# Editing a minibinder against glycine cleavage system H protein

The target is a bacterial glycine cleavage system H protein.

Target sequence: MTTKFTPDHEYIRVEGATGIVGITQFAQEALGDIVFVELPSVGKVFKKGDEAAVVESVKAASEIYAPVSGTVTEVNDTLTGEPGLVNQDPAAAGWMFKIAIADASELDGLLDDAGYAELTK

Starting binder sequence: MKKYPLDELSVEELKALREKAEGRAEYYKREVEVVKRKLEYVREYGDGDDEELERRLEKELKRSKYSAVMRPLSAKRLARLIKEKIREEARQ

This is the structural model for those sequences.
Amino acid sequence: MTTKFTPDHEYIRVEGATGIVGITQFAQEALGDIVFVELPSVGKVFKKGDEAAVVESVKAASEIYAPVSGTVTEVNDTLTGEPGLVNQDPAAAGWMFKIAIADASELDGLLDDAGYAELTK
Amino acid sequence: MKKYPLDELSVEELKALREKAEGRAEYYKREVEVVKRKLEYVREYGDGDDEELERRLEKELKRSKYSAVMRPLSAKRLARLIKEKIREEARQ
């Protein structure tokens, strides 16, 4: 199990050929109380950097970018009625979508734990 | 993620976000009807091996209905902020 991060505060937790995508603890703190999450459709194909989801808080709107290219295999339907899970537990219950990774080499350009910790210091 | 702090945006930037929200609202109105028709078809003509597809479509319908409600509310919030910003600028 490996977790990588974008400089834009998305994470991807890699489990085999699947990546579980969400936003970091740092990102949810910066956004404040989240009131709406727009998730992608299952089957949607993304290229790395495409807008994949939207998060709206009381003070901001935010576009969530795909960390790697791939196809959406699952979305967290609980967020439809409970968007605050992204605040409460962003790394676990607040996951947003799962992607079948099209190009594993794209993970090499992402930050590991140490690199992300340095970014958010 | 690209963060748009709403109190810092120009009138033009707020209008662009409102237009996007309105477009997404129209998309989800249509998507609700599309998913409803797919679900009706699977329920009426499915061969029983389609239970997972039916469950997936039910979840997709719930998400689409939710977004069809929330995106117009986002657009309404942006419209109010645009009016407030124009009034504020006119006072200067």

All structures, and the effect of every edit, are computed predictions rather than measurements.

## Variant 1: K20R

K20R scores below the starting design, which remains the reference. Binder K20, in the first helix, forms salt bridges with target E51 and E63. Arginine keeps the positive charge but ends in a broad, flat guanidinium group, which may suit this pair of carboxylates less well. The variant has no reliably predicted binding mode, so that explanation is tentative.

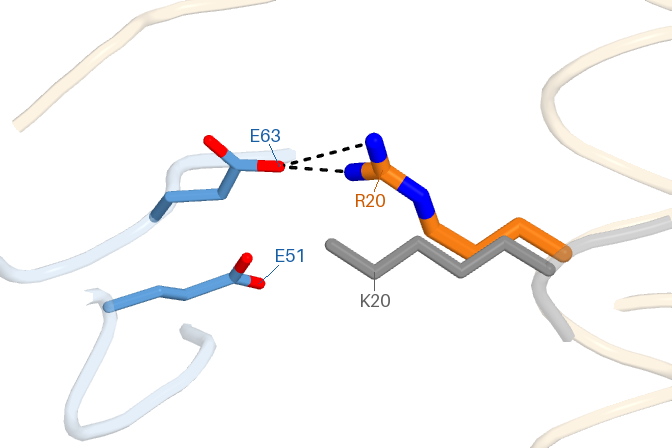
K20R near target E51 and E63, with the old side chain in gray, the new one in orange and target residues in blue. Only one of the repeated predictions is pictured each time, with dashes for its possible hydrogen bonds; the discussion ignores those that don't recur across predictions.

## Variant 2: K62P

K62P is predicted to destabilize the complex and is dropped. Binder K62 lies in the second helix and only grazes target T80, so there is little direct contact to lose. The variant cannot be placed on the target with confidence. Proline lacks a backbone NH and may distort the helix near binder R63 and Y66, both of which engage the target.

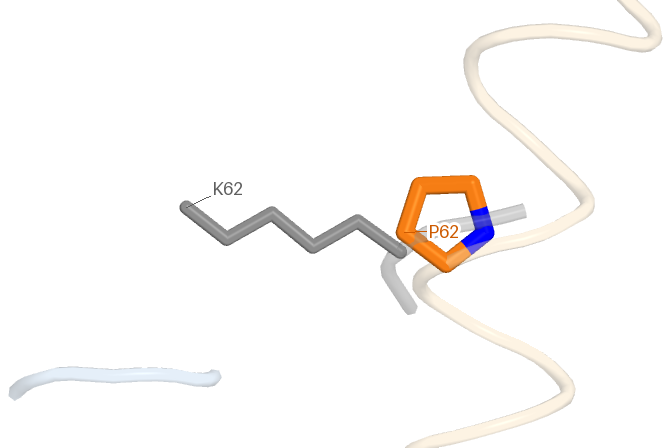
K62P, with no target residue close enough to be drawn.

## Variant 3: L6A

L6A is a poorer predicted binder than the reference. Binder L6 sits in the loop after the N-terminal strand, where it forms a backbone hydrogen bond with target K59 and rests against target K59 and A60. With alanine, the binding mode becomes uncertain. Alanine could make the same backbone bond, which suggests that the fit of the leucine side chain matters. L6 stays.

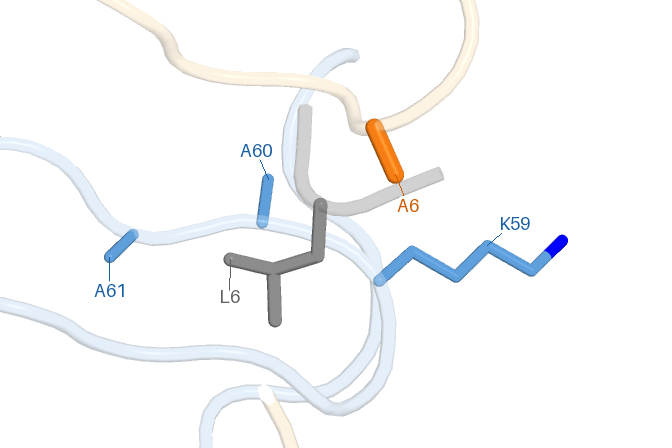
L6A beside target K59, A60 and A61.

## Variant 4: R77K

R77K scores level with the reference and is not adopted. From the second helix, binder R77 donates hydrogen bonds to the backbone of target S57 and V58. Lysine keeps the bond to S57 and loses the one to V58. The latter seems dispensable when a long, positively charged donor still reaches this stretch of backbone.

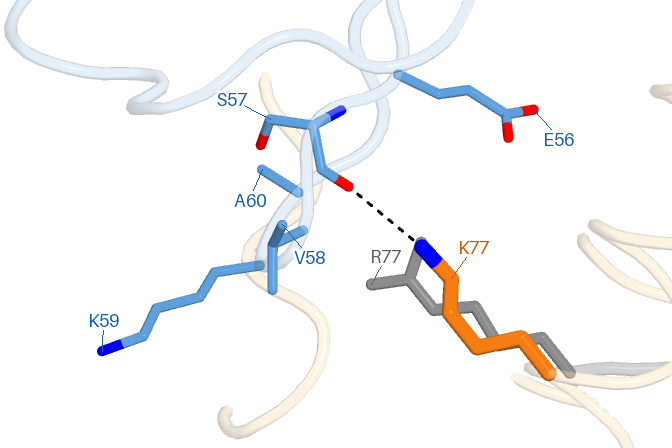
R77K beside target E56, S57, V58, K59 and A60.

## Variant 5: E60H

E60H scores below the reference, so the glutamate is retained. Binder E60, in the second helix, makes only marginal contact with S41 in a target loop. Histidine replaces its negative charge with a mostly neutral ring, and no dependable arrangement of the complex emerges. So faint a contact does not explain the result.

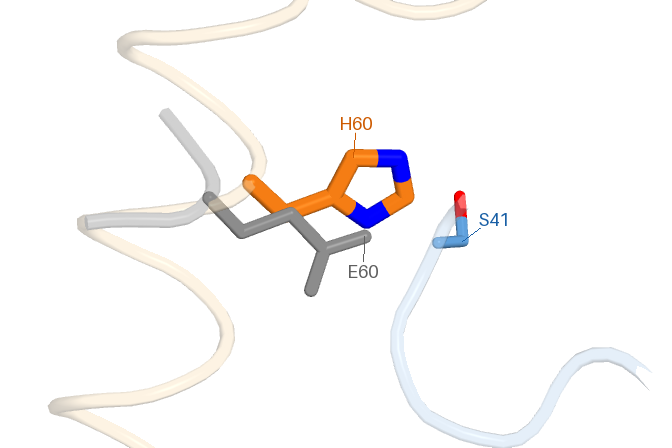
E60H near target S41.

## Variant 6: R24Q

R24Q is predicted to destabilize the complex and is set aside. Binder R24 extends from the first helix to form a salt bridge with E38 on a target strand. Glutamine can donate hydrogen bonds, but it is shorter and uncharged. Losing arginine's reach and its pairing with the carboxylate is a plausible cause, although the variant's own placement is too uncertain to confirm it.

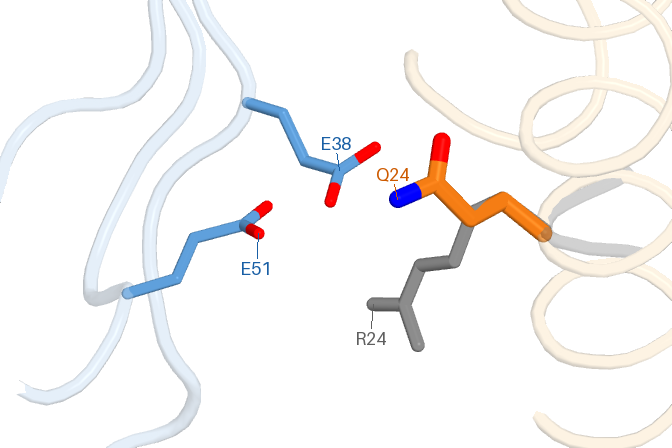
R24Q, laid onto the earlier design's pose, near target E38 and E51.

## Variant 7: K59P

K59P leaves predicted binding essentially unchanged, and the reference stands. Binder K59, in the second helix, lies against target D77 without forming a salt bridge, while proline only brushes that residue. The lysine's contact therefore appears to contribute little. Proline is tolerated here, unlike at binder position 62, so its cost seems to depend on where in the helix it falls.

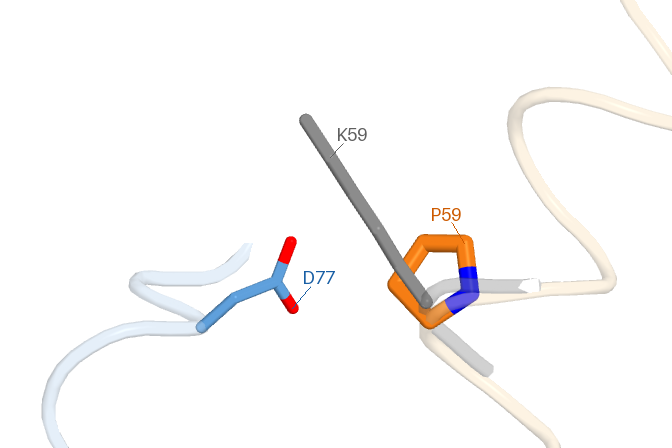
Binder edit K59P near target D77.

## Variant 8: L6I

L6I is a poorer predicted binder and is not kept. Isoleucine matches leucine in size and hydrophobicity, yet the variant has no trustworthy binding mode. It branches closer to the backbone, which could disturb the loop's hydrogen bond to target K59 or its fit against target K59 and A60. Together with L6A, this suggests that the position needs leucine's shape as well as its bulk.

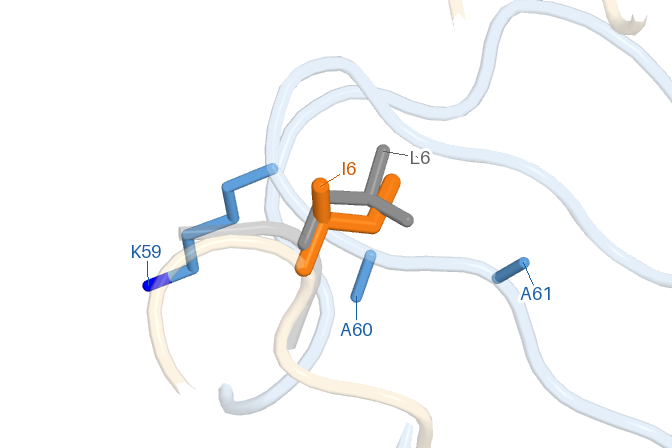
L6I next to target K59, A60 and A61.

## Variant 9: Y66F

Y66F scores below the reference and is discarded. Binder Y66, in the second helix, lays its ring against target F36 and T80 and hydrogen bonds to the backbone of T80. Phenylalanine lacks only the hydroxyl, and without it the binder's position becomes uncertain. That hydrogen bond probably anchors the ring in a way that nonpolar contact alone cannot.

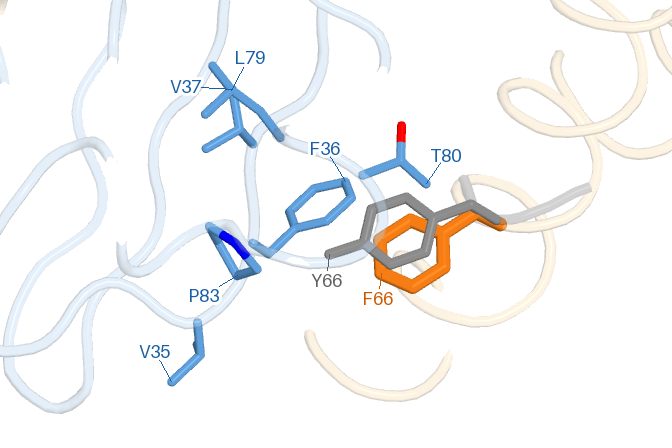
Y66F among target V35, F36, V37, L79, T80 and P83.

## Variant 10: M70Q

M70Q is predicted to stabilize the complex and becomes the new reference. Binder position 70, a helical turn beyond Y66, contacts target F36 whether it holds methionine or glutamine. No new hydrogen bond to the target appears, so the contacts do not account for the gain. Glutamine may suit a partly exposed site, resting its methylene groups on the ring while its amide stays solvated.

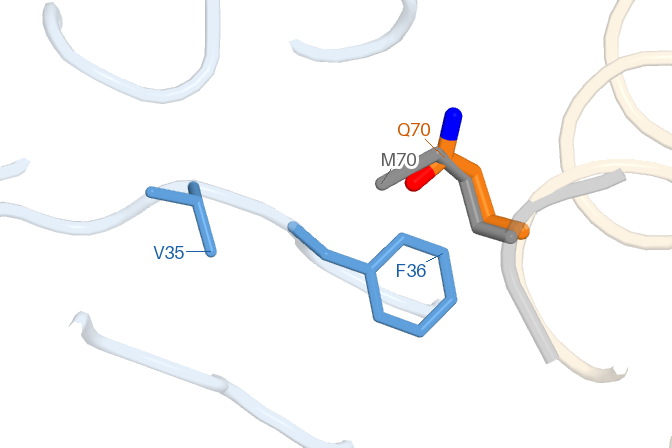
M70Q beside target V35 and F36.

## Variant 11: R71W

With R71W, the design scores below the M70Q reference, and the edit is dropped. Binder R71, in the second helix, leans on target F36 and forms salt bridges with target E38 and E56. Tryptophan contacts F36, E38 and V54 but can make neither bridge. Elsewhere, binder R24 gains a salt bridge with target E51. These additions apparently do not make up for removing a positive charge between two carboxylates.

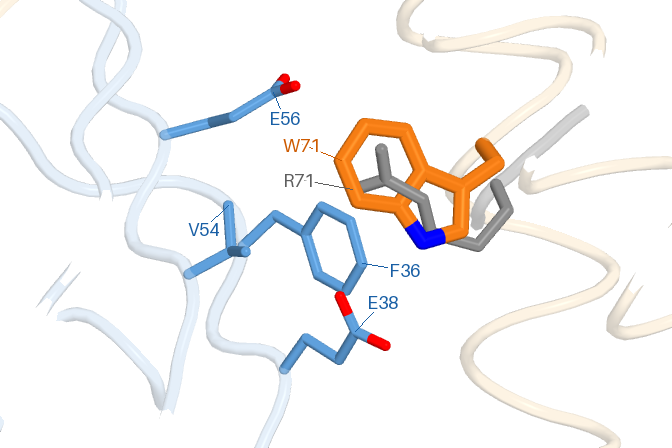
R71W among target F36, E38, V54 and E56.

## Variant 12: P5R

P5R is predicted to be neutral and is not carried forward. Binder P5, in the N-terminal strand, makes only glancing contact with target K59 and A60. Arginine puts a positive charge near that lysine, and binder L6 loses its contact with target A60. Both changes look unfavorable, yet neither registers in the outcome, perhaps because the flexible charged side chains can move apart.

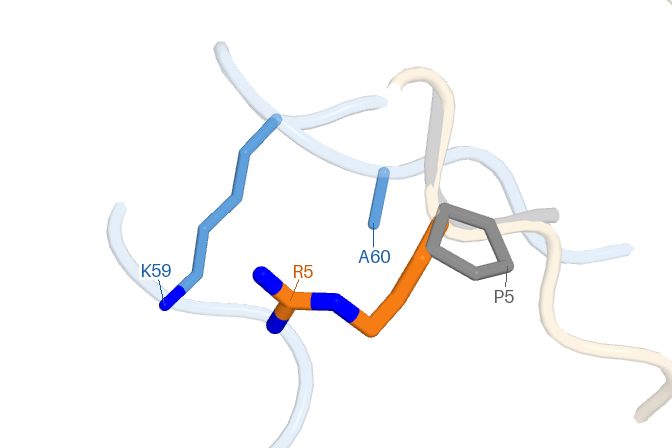
P5R near target K59 and A60.

## Variant 13: R71L

R71L is a poorer predicted binder than the reference, so arginine stays. Leucine preserves the contact with target F36 but gives up the salt bridges to target E38 and E56. Both hydrophobic replacements at this position keep the F36 contact, lose the bridges and fall short. The likely lesson is that arginine's charge pairing is its essential contribution.

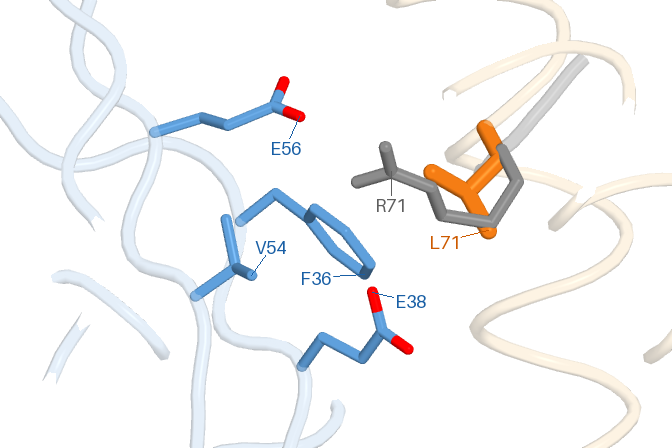
R71L facing target F36, E38, V54 and E56.

## Variant 14: K3M

K3M scores far above the reference and takes its place, with M70Q retained. Binder K3, in the N-terminal strand, lies against target L31 and A60 and hydrogen bonds to the backbone of target A30. Methionine gives up that bond and packs against all three residues.

A30 and L31 belong to a target helix and, with A60 on a strand, offer a nonpolar patch. Methionine has a reach and flexibility similar to lysine's, without a charge that is costly to shield from water. That better match probably outweighs the lost hydrogen bond.

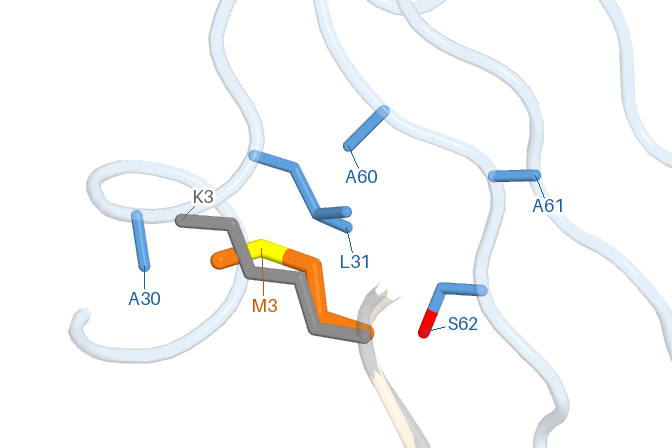
K3M among target A30, L31, A60, A61 and S62.

## Variant 15: L78Y

L78Y is predicted to stabilize the complex further, and it joins M70Q and K3M in the reference. Binder L78, in the second helix, has no consistent contact with the target. Tyrosine reaches farther and hydrogen bonds to target E56, a carboxylate also engaged by binder R71 and S74. Binder L17 also comes into contact with target A61. The new hydrogen bond is a plausible source of the gain, though the two contacts arrive together.

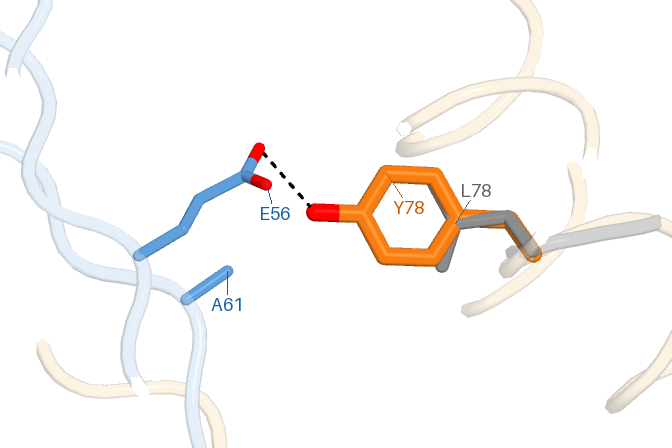
L78Y near target E56 and A61.

## Variant 16: R24K

R24K scores below the updated reference and is not adopted. Lysine keeps the salt bridge with target E38 and also lies against that residue, so the contacts show no obvious loss. Since glutamine also does worse here, the preference seems to be for arginine itself. Its longer reach and multiple hydrogen bond donors may engage E38 better than either substitute.

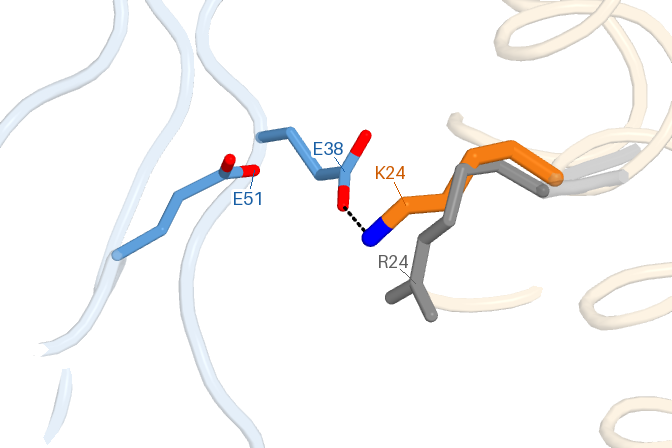
R24K facing target E38 and E51.

## Variant 17: P5I

P5I scores about the same as the reference, which keeps its proline. Like proline, isoleucine only skims target K59 and A60, so binder position 5 appears peripheral whether it is charged or nonpolar. Binder L17 loses its contact with target A61 at no evident cost. This hints that the benefit of L78Y owes more to its hydrogen bond with target E56.

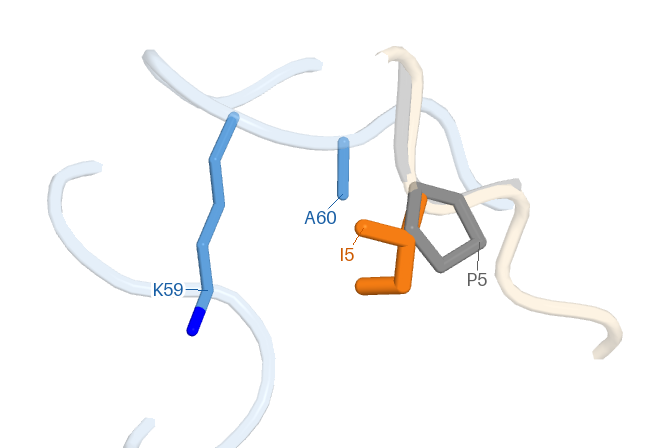
P5I beside target K59 and A60.

## Variant 18: K20R

K20R, now made alongside M70Q, K3M and L78Y, is again a poorer predicted binder and is dropped. This time the binding mode is interpretable, and arginine forms the same salt bridges as lysine, with target E51 and E63. The contacts thus leave the loss unexplained. The same outcome in two backgrounds suggests that lysine's compact charged tip fits this site better.

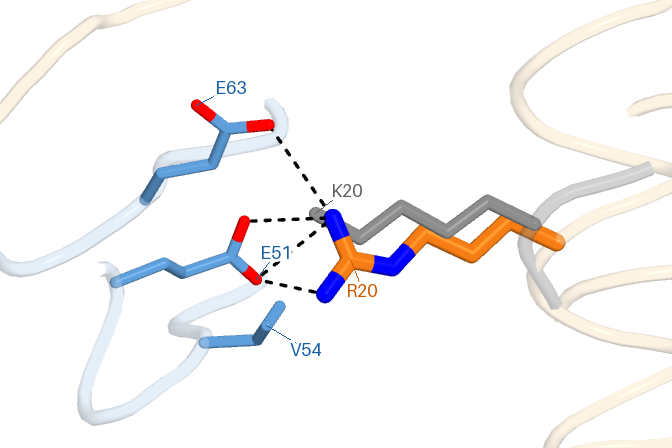
K20R near target E51, V54 and E63.

## M70Q, K3M and L78Y together

The best design carries these three edits. It scores far above the starting design, and its interface is predicted with confidence.

Final binder sequence: MKMYPLDELSVEELKALREKAEGRAEYYKREVEVVKRKLEYVREYGDGDDEELERRLEKELKRSKYSAVQRPLSAKRYARLIKEKIREEARQ

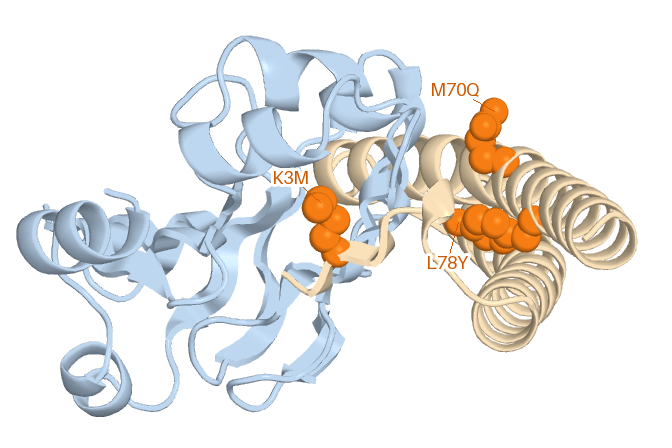
The final complex, with the target in pale blue, the binder in pale orange and the side chains that differ from the start as orange spheres.

## What this target wants from a binder

The predictions favor an N-terminal segment that pairs with the target's backbone while covering nearby nonpolar surface. Binder M1, K2, Y4 and L6 make backbone hydrogen bonds with target D8, E63, A61 and K59, respectively. Methionine at binder position 3, against target A30, L31 and A60, gives the largest predicted gain. Position 6 favors leucine over both alanine and isoleucine.

The target's acidic surface favors particular positive side chains: lysine at binder position 20 for E51 and E63, arginine at 24 for E38, and arginine at 71 for E38 and E56. Tyrosine at binder position 78 adds a useful donor to E56. Around target F36, the preferred binder residues combine packing with a polar group: tyrosine at 66, whose hydroxyl reaches the backbone of target T80, and glutamine at 70. Binder R63 also pairs with target D77, but its importance is untested.

Binder positions 5 and 59 tolerate the replacements tried, and position 77 accepts either arginine or lysine. The predictions argue against hydrophobic residues at 71, glutamine at 24, removing the hydroxyl at 66, proline at 62 and histidine at 60. They also disfavor exchanging lysine and arginine at 20 or 24, even when the salt bridges survive.